Q: What is the target, and where is the site?

A: It is desulfoferrodoxin, a bacterial iron protein, and the site consists mostly of loops. All structures and binding outcomes here are computed, not measured.

Q: The binder is an antibody Fv, numbered sequentially along each chain.

Target: MEFYKCLKCGNFVIFLTKKSCCTPVCCGEEMTKIIPGTTDAAKEKHVPEVKVDGNKVCVQVGAVAHPMLDAHYIEFVILETKSGYQKRDLKPGDEPKAEFILAPGDEPVAVYENCNLHGLWKTEL

Starting design: VH: EVQLVESGGGLVQPGGSLRLSCAASGFTSDVYLSHWVRQAPGKGLEWVAYIDTYDDETSYADSVKGRFTISADTSKNTAYLQMNSLRAEDTAVYYCAREGAVGGKLKDYWGQGTLVTVSS VL: DIQMTQSPSSLSASVGDRVTITCRASQSFYSTFAWYQQKPGKAPKLLIYSASNLYSGVPSRFSGSRSGTDFTLTISSLQPEDFATYYCQQFTIDLKLFTFGQGTKVEIK

Backbone model:
Amino acid sequence: MEFYKCLKCGNFVIFLTKKSCCTPVCCGEEMTKIIPGTTDAAKEKHVPEVKVDGNKVCVQVGAVAHPMLDAHYIEFVILETKSGYQKRDLKPGDEPKAEFILAPGDEPVAVYENCNLHGLWKTEL
Amino acid sequence: EVQLVESGGGLVQPGGSLRLSCAASGFTSDVYLSHWVRQAPGKGLEWVAYIDTYDDETSYADSVKGRFTISADTSKNTAYLQMNSLRAEDTAVYYCAREGAVGGKLKDYWGQGTLVTVSS
Amino acid sequence: DIQMTQSPSSLSASVGDRVTITCRASQSFYSTFAWYQQKPGKAPKLLIYSASNLYSGVPSRFSGSRSGTDFTLTISSLQPEDFATYYCQQFTIDLKLFTFGQGTKVEIK
């Protein structure tokens, strides 16, 4: 999955198709492609902790549970699978956790999470 | 019950220094956002600084940057504001506030304030 | 250049009136918003966070909404205990800055 963000307003997008010849424009500027794990935050605090139990995928962000405060929280968790993806929105006050169910025959590929302050993080499965 | 109590306010001459403390009781999490917010007599609220105890990140209002330093000692459940090079316009009631999550709910706590007067 | 323009600066209303207070952000930033109530001689109290979420224990007559850069606090039926000063607050996420509006004093006739 490829992620793009407007550094002015915070719009955050993915392409539903992987074939793109153009960079999106937001707030008068080209959006910035976001590479997971490139901010100055600690990995043990942001890299998703993932457990797969049968068809159930359980995620906590991260090994040290991330705060869920109004100014500092995890905005969403995405499970990428071989056949698609699932997204769970989180809000301040929630636990920094998400749970997913795989369709029959599907396989998990990666888990992403986005911290409002410290950006996008990924765990390969 | 959670309580925040500010201390360290008083009268100080311009150019002087003060250190404010914000001691919490009944609050058991080590992960929170601690703020200082000030209010000059008869005026509105002005945010001063925060510290995020998760990663020790700090931020300051432009009016105090370079003069004030916020810190926290989670083992003492206390936040501090070191105020240097004080000016008359720093005269205000200084509130500490704390945002945390308790029992899966967002919680916002405020102290009752401590007065700082900067005057010759 | 982060500015919050809060209006009106004061208003006078009767018990039972619908009261609306507006804050306008100077630009469309990646931000979160809150509303506070302050009574004379007391610390502020949080009413609304994340623009529209009611803080625990706050009466349901208070509500918040966002339309673009305009943020609104509404009191659906003013009560005698709502006589206070109200402040909006913005947190600009990428700059890590909090900014309060100038305040709105609500007086009961």

How do heavy-chain Leu33Ala and light-chain Phe91Trp together affect binding?

A: Predicted binding is about the same, so neither is kept. The tryptophan adds a hydrogen bond to the backbone of target Ala71 but gives up the phenylalanine's packing on Leu117, perhaps an even trade. Heavy-chain position 33 only grazes the target with either residue.

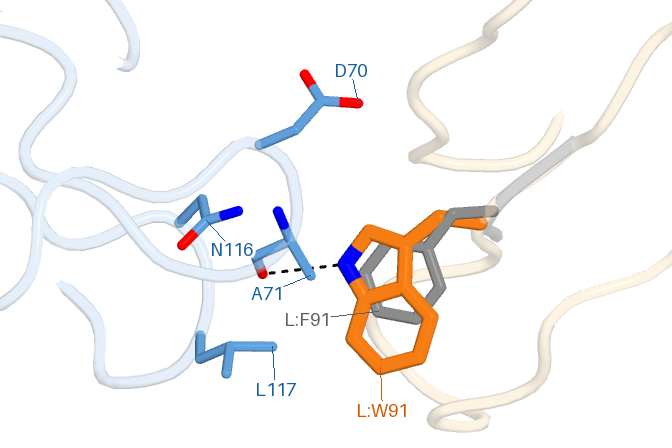
Light-chain Phe91Trp near Ala71 and Leu117, with the old side chain gray, the new one orange and target residues blue. The close-ups each come from a single predicted structure, whose polar contacts are dashed; a bond that most other predictions lack is treated as absent in the text.

Q: Does pairing heavy-chain Tyr54Leu with light-chain Phe91Trp weaken binding?

A: Yes, it is predicted to, and both are dropped. The tyrosine lies against target Lys45, His66, Pro67 and His72 and hydrogen-bonds to the backbone of Val64. The variant cannot be placed reliably. Since the tryptophan was tolerated in the previous pair, losing the tyrosine's ring and hydroxyl is the likelier cause.

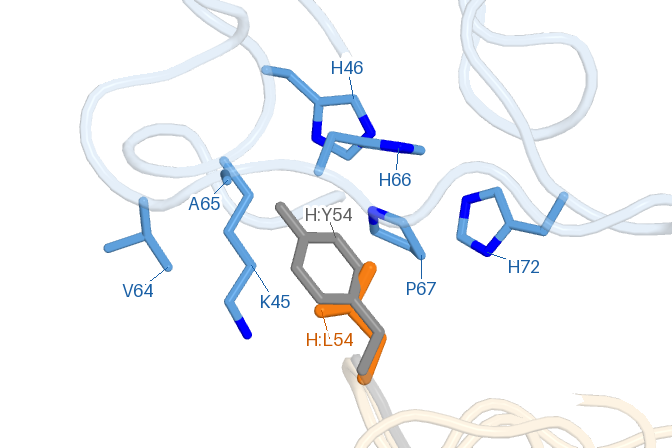
Heavy-chain Tyr54Leu near target Lys45, Val64, His66, Pro67 and His72.

Q: Do heavy-chain Gly100Val and light-chain Ile93Leu make a stronger partner?

A: Yes, a stronger one in the predictions, and this becomes the working design. The isoleucine rests on target Asn116, while the leucine also reaches Leu117. The valine, like the glycine, just brushes Leu69, though it might stiffen its loop. Neither mutation can be credited alone.

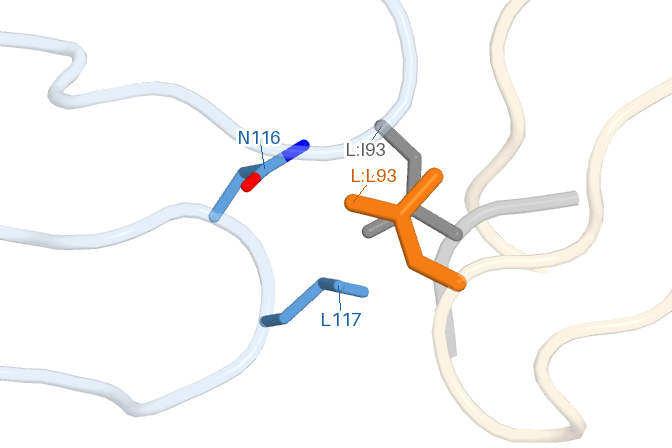
Light-chain Ile93Leu beside target Asn116 and Leu117.

Q: What does heavy-chain Gly104Ser do?

A: Computed binding hardly moves, and the glycine stays. It skims target Gly93 and Asp94, and the serine skims Gly93 and Glu95, so the added hydroxyl seems to find no partner.

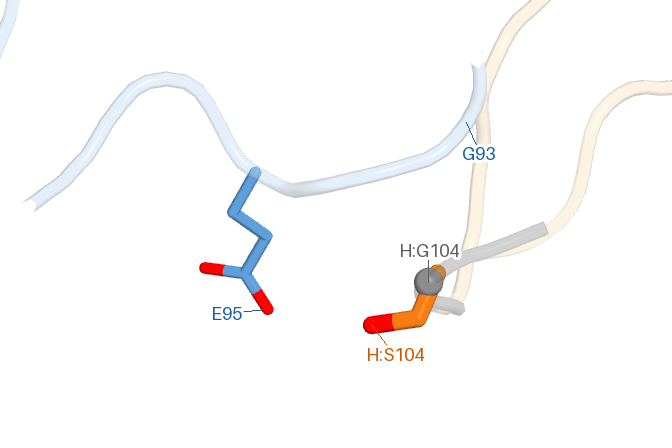
Heavy-chain Gly104Ser near target Gly93 and Glu95.

Q: Is binding poorer with heavy-chain Tyr32Ala and Gly104Asp?

A: Yes, the prediction is poorer, and neither is kept. Both positions remain at the fringe, by target Leu69 and Gly93 respectively, but light-chain Tyr30 loses hydrogen bonds to target Lys5 and Asn116 while gaining one to Glu75. The aspartate may be unwelcome near the target's acidic Asp94 and Glu95, or the lost ring may have supported the binder's loops.

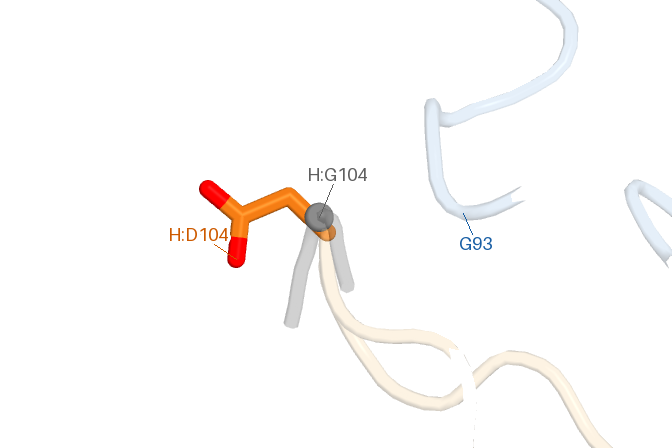
Heavy-chain Gly104Asp near target Gly93.

Q: Does light-chain Leu93Thr give a stronger partner?

A: No, an equivalent one as modelled, so the leucine remains. Threonine keeps the contact with target Asn116 and loses Leu117, suggesting that this extra reach is not essential.

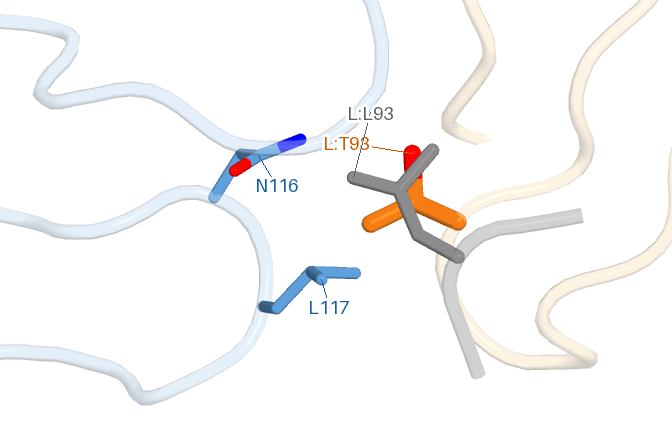
Light-chain Leu93Thr beside target Asn116 and Leu117.

Q: How is binding affected by heavy-chain Lys105Thr with light-chain Thr32Tyr?

A: It is predicted to go down, and both are discarded. Heavy-chain position 105 keeps its backbone hydrogen bond to target Gly93. The tyrosine contacts target Asp70, as the threonine did, and extends to Pro92. Meanwhile heavy-chain Glu99 leaves target Leu69 and sits close to Asp70. Crowding and charge repulsion there may contribute.

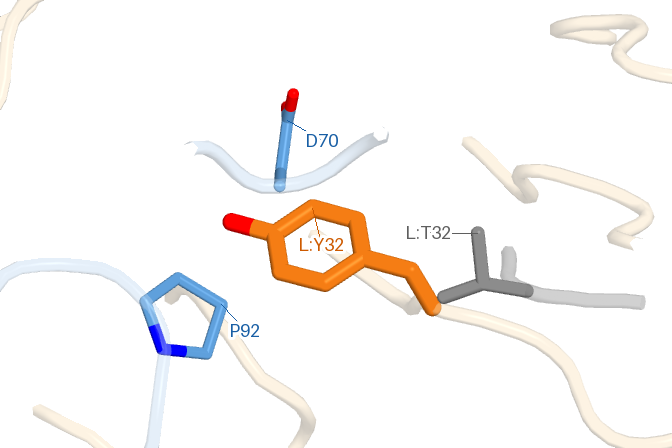
Light-chain Thr32Tyr against target Asp70 and Pro92.

Q: Do light-chain Phe33Leu and Leu93Arg weaken binding?

A: No, predicted binding is comparable, and the working design stands. Light-chain position 33 loses only a faint contact with target Asp70. The arginine hydrogen-bonds to the backbone of target Asn116, but gives up Leu117 and approaches the positive Lys5, which may cancel any benefit.

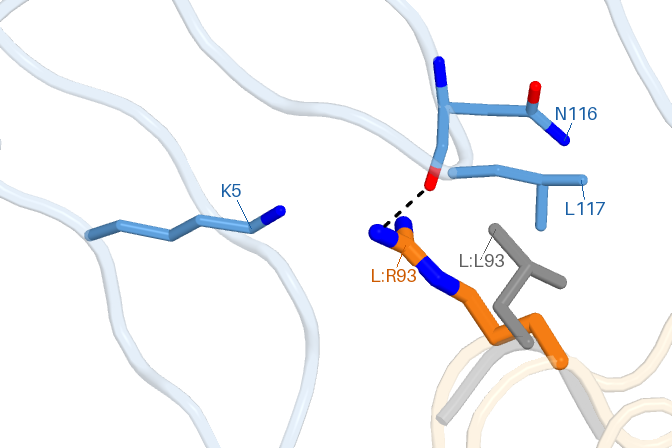
Light-chain Leu93Arg among target Lys5, Asn116 and Leu117.

Q: Does light-chain Tyr30Arg make a stronger partner?

A: Yes, it is predicted to, and it joins the working design. Both residues lie on target Gly10 and hydrogen-bond to the backbone of Asn116. Arginine adds packing on Cys9, but replaces a hydrogen bond and packing with Lys5 by a meeting of like charges. Its flexible chain may fit better, though the contacts do not clearly explain the gain.

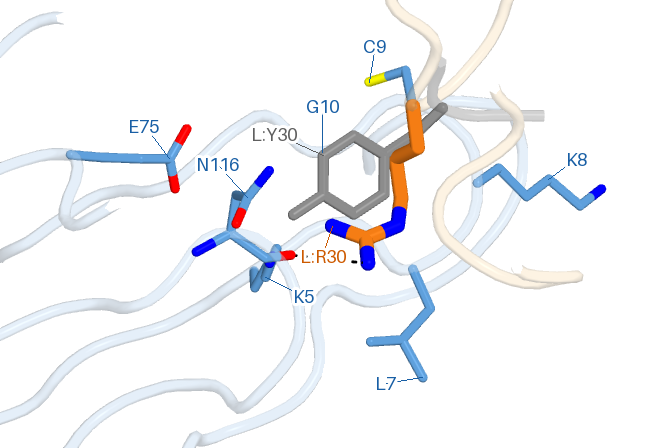
Light-chain Tyr30Arg near target Lys5, Cys9, Gly10 and Asn116.

Q: What is the effect of heavy-chain Ala101Ser?

A: There is little predicted change, so the alanine stays. Serine still sits on target Met68 and turns packing on Gly93 into a hydrogen bond to its backbone. Elsewhere, heavy-chain Tyr54 loses a backbone hydrogen bond with target Lys45, possibly offsetting this.

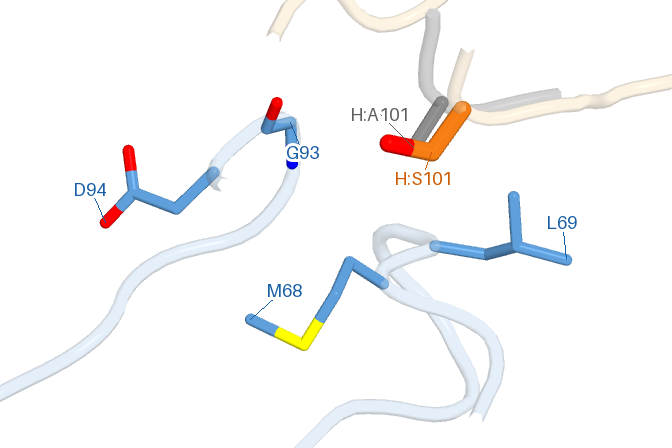
Heavy-chain Ala101Ser near target Met68 and Gly93.

Q: Is binding poorer with heavy-chain Ala101Tyr and light-chain Phe91Arg?

A: Yes, far poorer in the predictions, and both are rejected. The tyrosine leaves target Met68 and hydrogen-bonds to Asp70. The arginine abandons Ala71 and Leu117 for a salt bridge with the same aspartate. The binder shifts, breaking the contacts of heavy-chain Val31 with target Pro67 and the hydrogen bonds of heavy-chain Tyr54 with target Lys45. The new polar bonds apparently cannot repay that displacement.

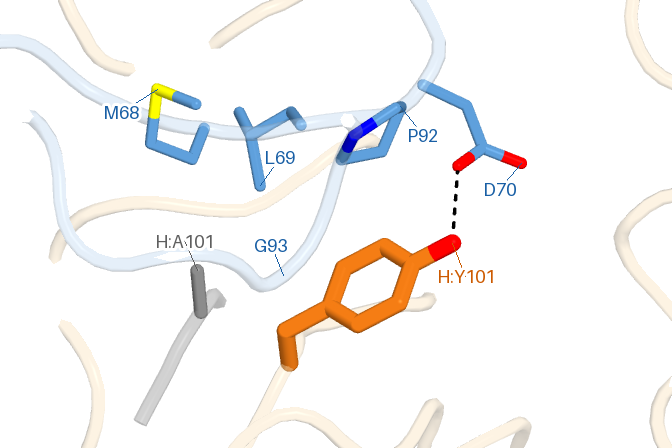
Heavy-chain Ala101Tyr near target Met68, Asp70, Pro92 and Gly93.

Q: Does heavy-chain Val100Asn give a stronger partner?

A: No, the computed result is about equal, and valine is retained. Either residue merely grazes target Leu69, so a greasy side chain seems unnecessary here.

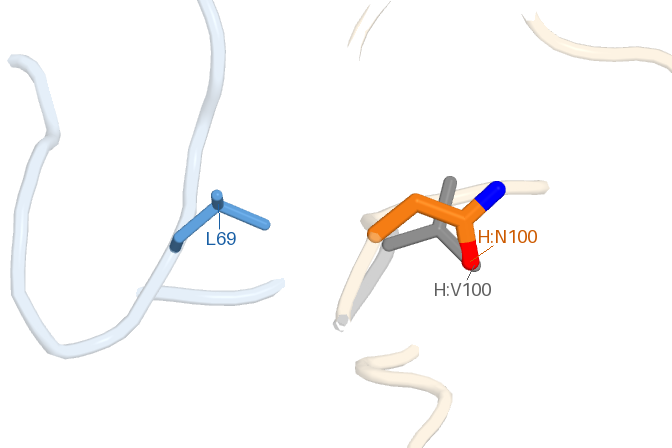
Heavy-chain Val100Asn near target Leu69.

Q: How does heavy-chain Leu33Thr affect binding?

A: Predicted binding falls, so the leucine stays. Threonine makes fuller contact with target Leu69, yet light-chain Phe91 loses target Leu117 and heavy-chain Tyr54 loses target Ala65. Alanine was tolerated here in an earlier pair, so threonine's branching or polarity, more than its size, may disturb its neighbours.

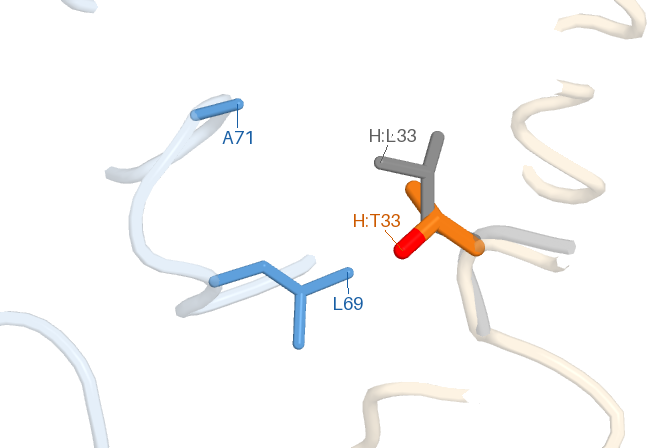
Heavy-chain Leu33Thr near target Leu69 and Ala71.

Q: Do heavy-chain Ala101Ser and light-chain Lys96Arg weaken binding?

A: No, it is predicted to strengthen, and both enter the working design. By this step the lysine has no stable contact, whereas arginine lies against target Leu117, plausibly suited by its longer reach and flat end. The serine holds target Met68 but loses Gly93, and heavy-chain Asp56 gains target Lys43. Since the serine alone made little difference, the arginine probably matters more, though they may cooperate.

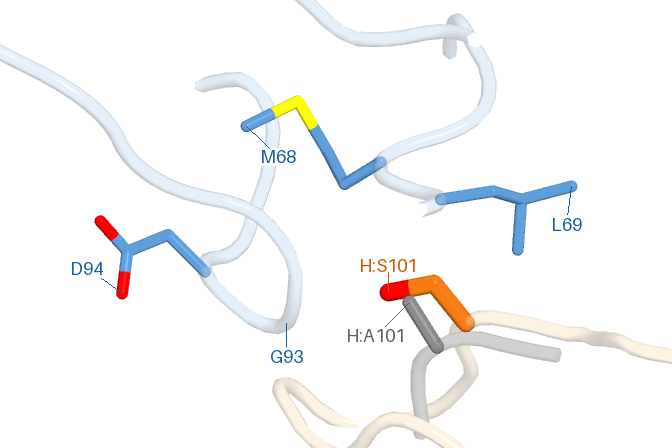
Heavy-chain Ala101Ser near target Met68 and Gly93.

Q: Do heavy-chain Ser101Ala and Leu106Gln make a stronger partner?

A: No, a weaker one is predicted, and neither is kept. The alanine only brushes target Met68, and the glutamine trades packing on Leu69 for a hydrogen bond to the backbone of Asp70. Alanine and serine were interchangeable earlier, so the lost hydrophobic contact is the likelier cause.

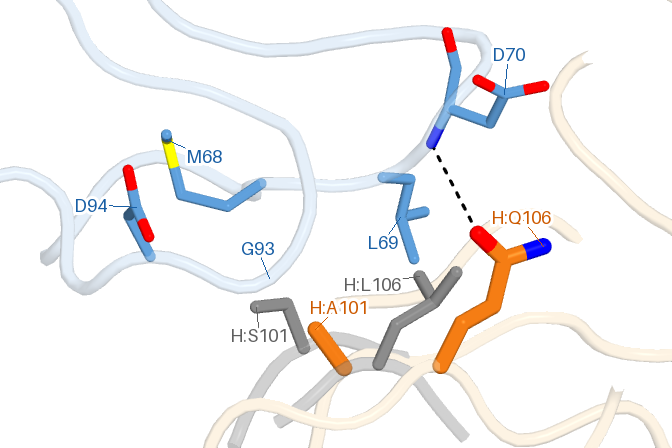
Heavy-chain Leu106Gln and Ser101Ala near target Met68, Leu69 and Asp70.

Q: Which design is best overall?

A: The one carrying heavy-chain Gly100Val and Ala101Ser with light-chain Tyr30Arg, Ile93Leu and Lys96Arg. It is predicted to bind far better than the start, with moderate confidence in the modelled interface.

Final design: VH: EVQLVESGGGLVQPGGSLRLSCAASGFTSDVYLSHWVRQAPGKGLEWVAYIDTYDDETSYADSVKGRFTISADTSKNTAYLQMNSLRAEDTAVYYCAREVSVGGKLKDYWGQGTLVTVSS VL: DIQMTQSPSSLSASVGDRVTITCRASQSFRSTFAWYQQKPGKAPKLLIYSASNLYSGVPSRFSGSRSGTDFTLTISSLQPEDFATYYCQQFTLDLRLFTFGQGTKVEIK

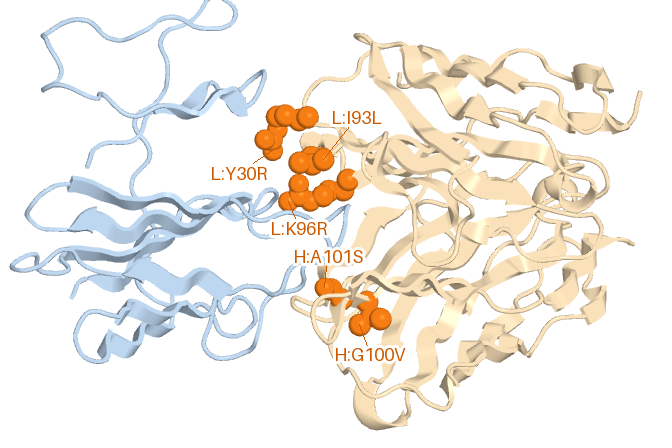
The final complex, with the target pale blue, the binder pale orange and side chains that differ from the start as orange spheres.

Q: What does this target want from a binder?

A: The predictions favor tyrosine at heavy-chain 54 against target Lys45, His66 and Pro67, a small residue at heavy-chain 101 on Met68, and leucine at heavy-chain 106 on Leu69. On the light chain, they favor arginine at 30 over target Cys9 and Gly10, an aromatic at 91 on Ala71, and probably arginine at 96 on Leu117. Small hydroxyl residues, light-chain Thr32 and Ser50, hold target Asp70 in the best design. Light-chain 93 tolerates variety, as heavy-chain 100 appears to.

They argue against threonine at heavy-chain 33 and, less certainly because those mutations came in pairs, against crowding target Asp70, placing an acid at heavy-chain 104, or giving up hydrophobic packing for a new polar bond.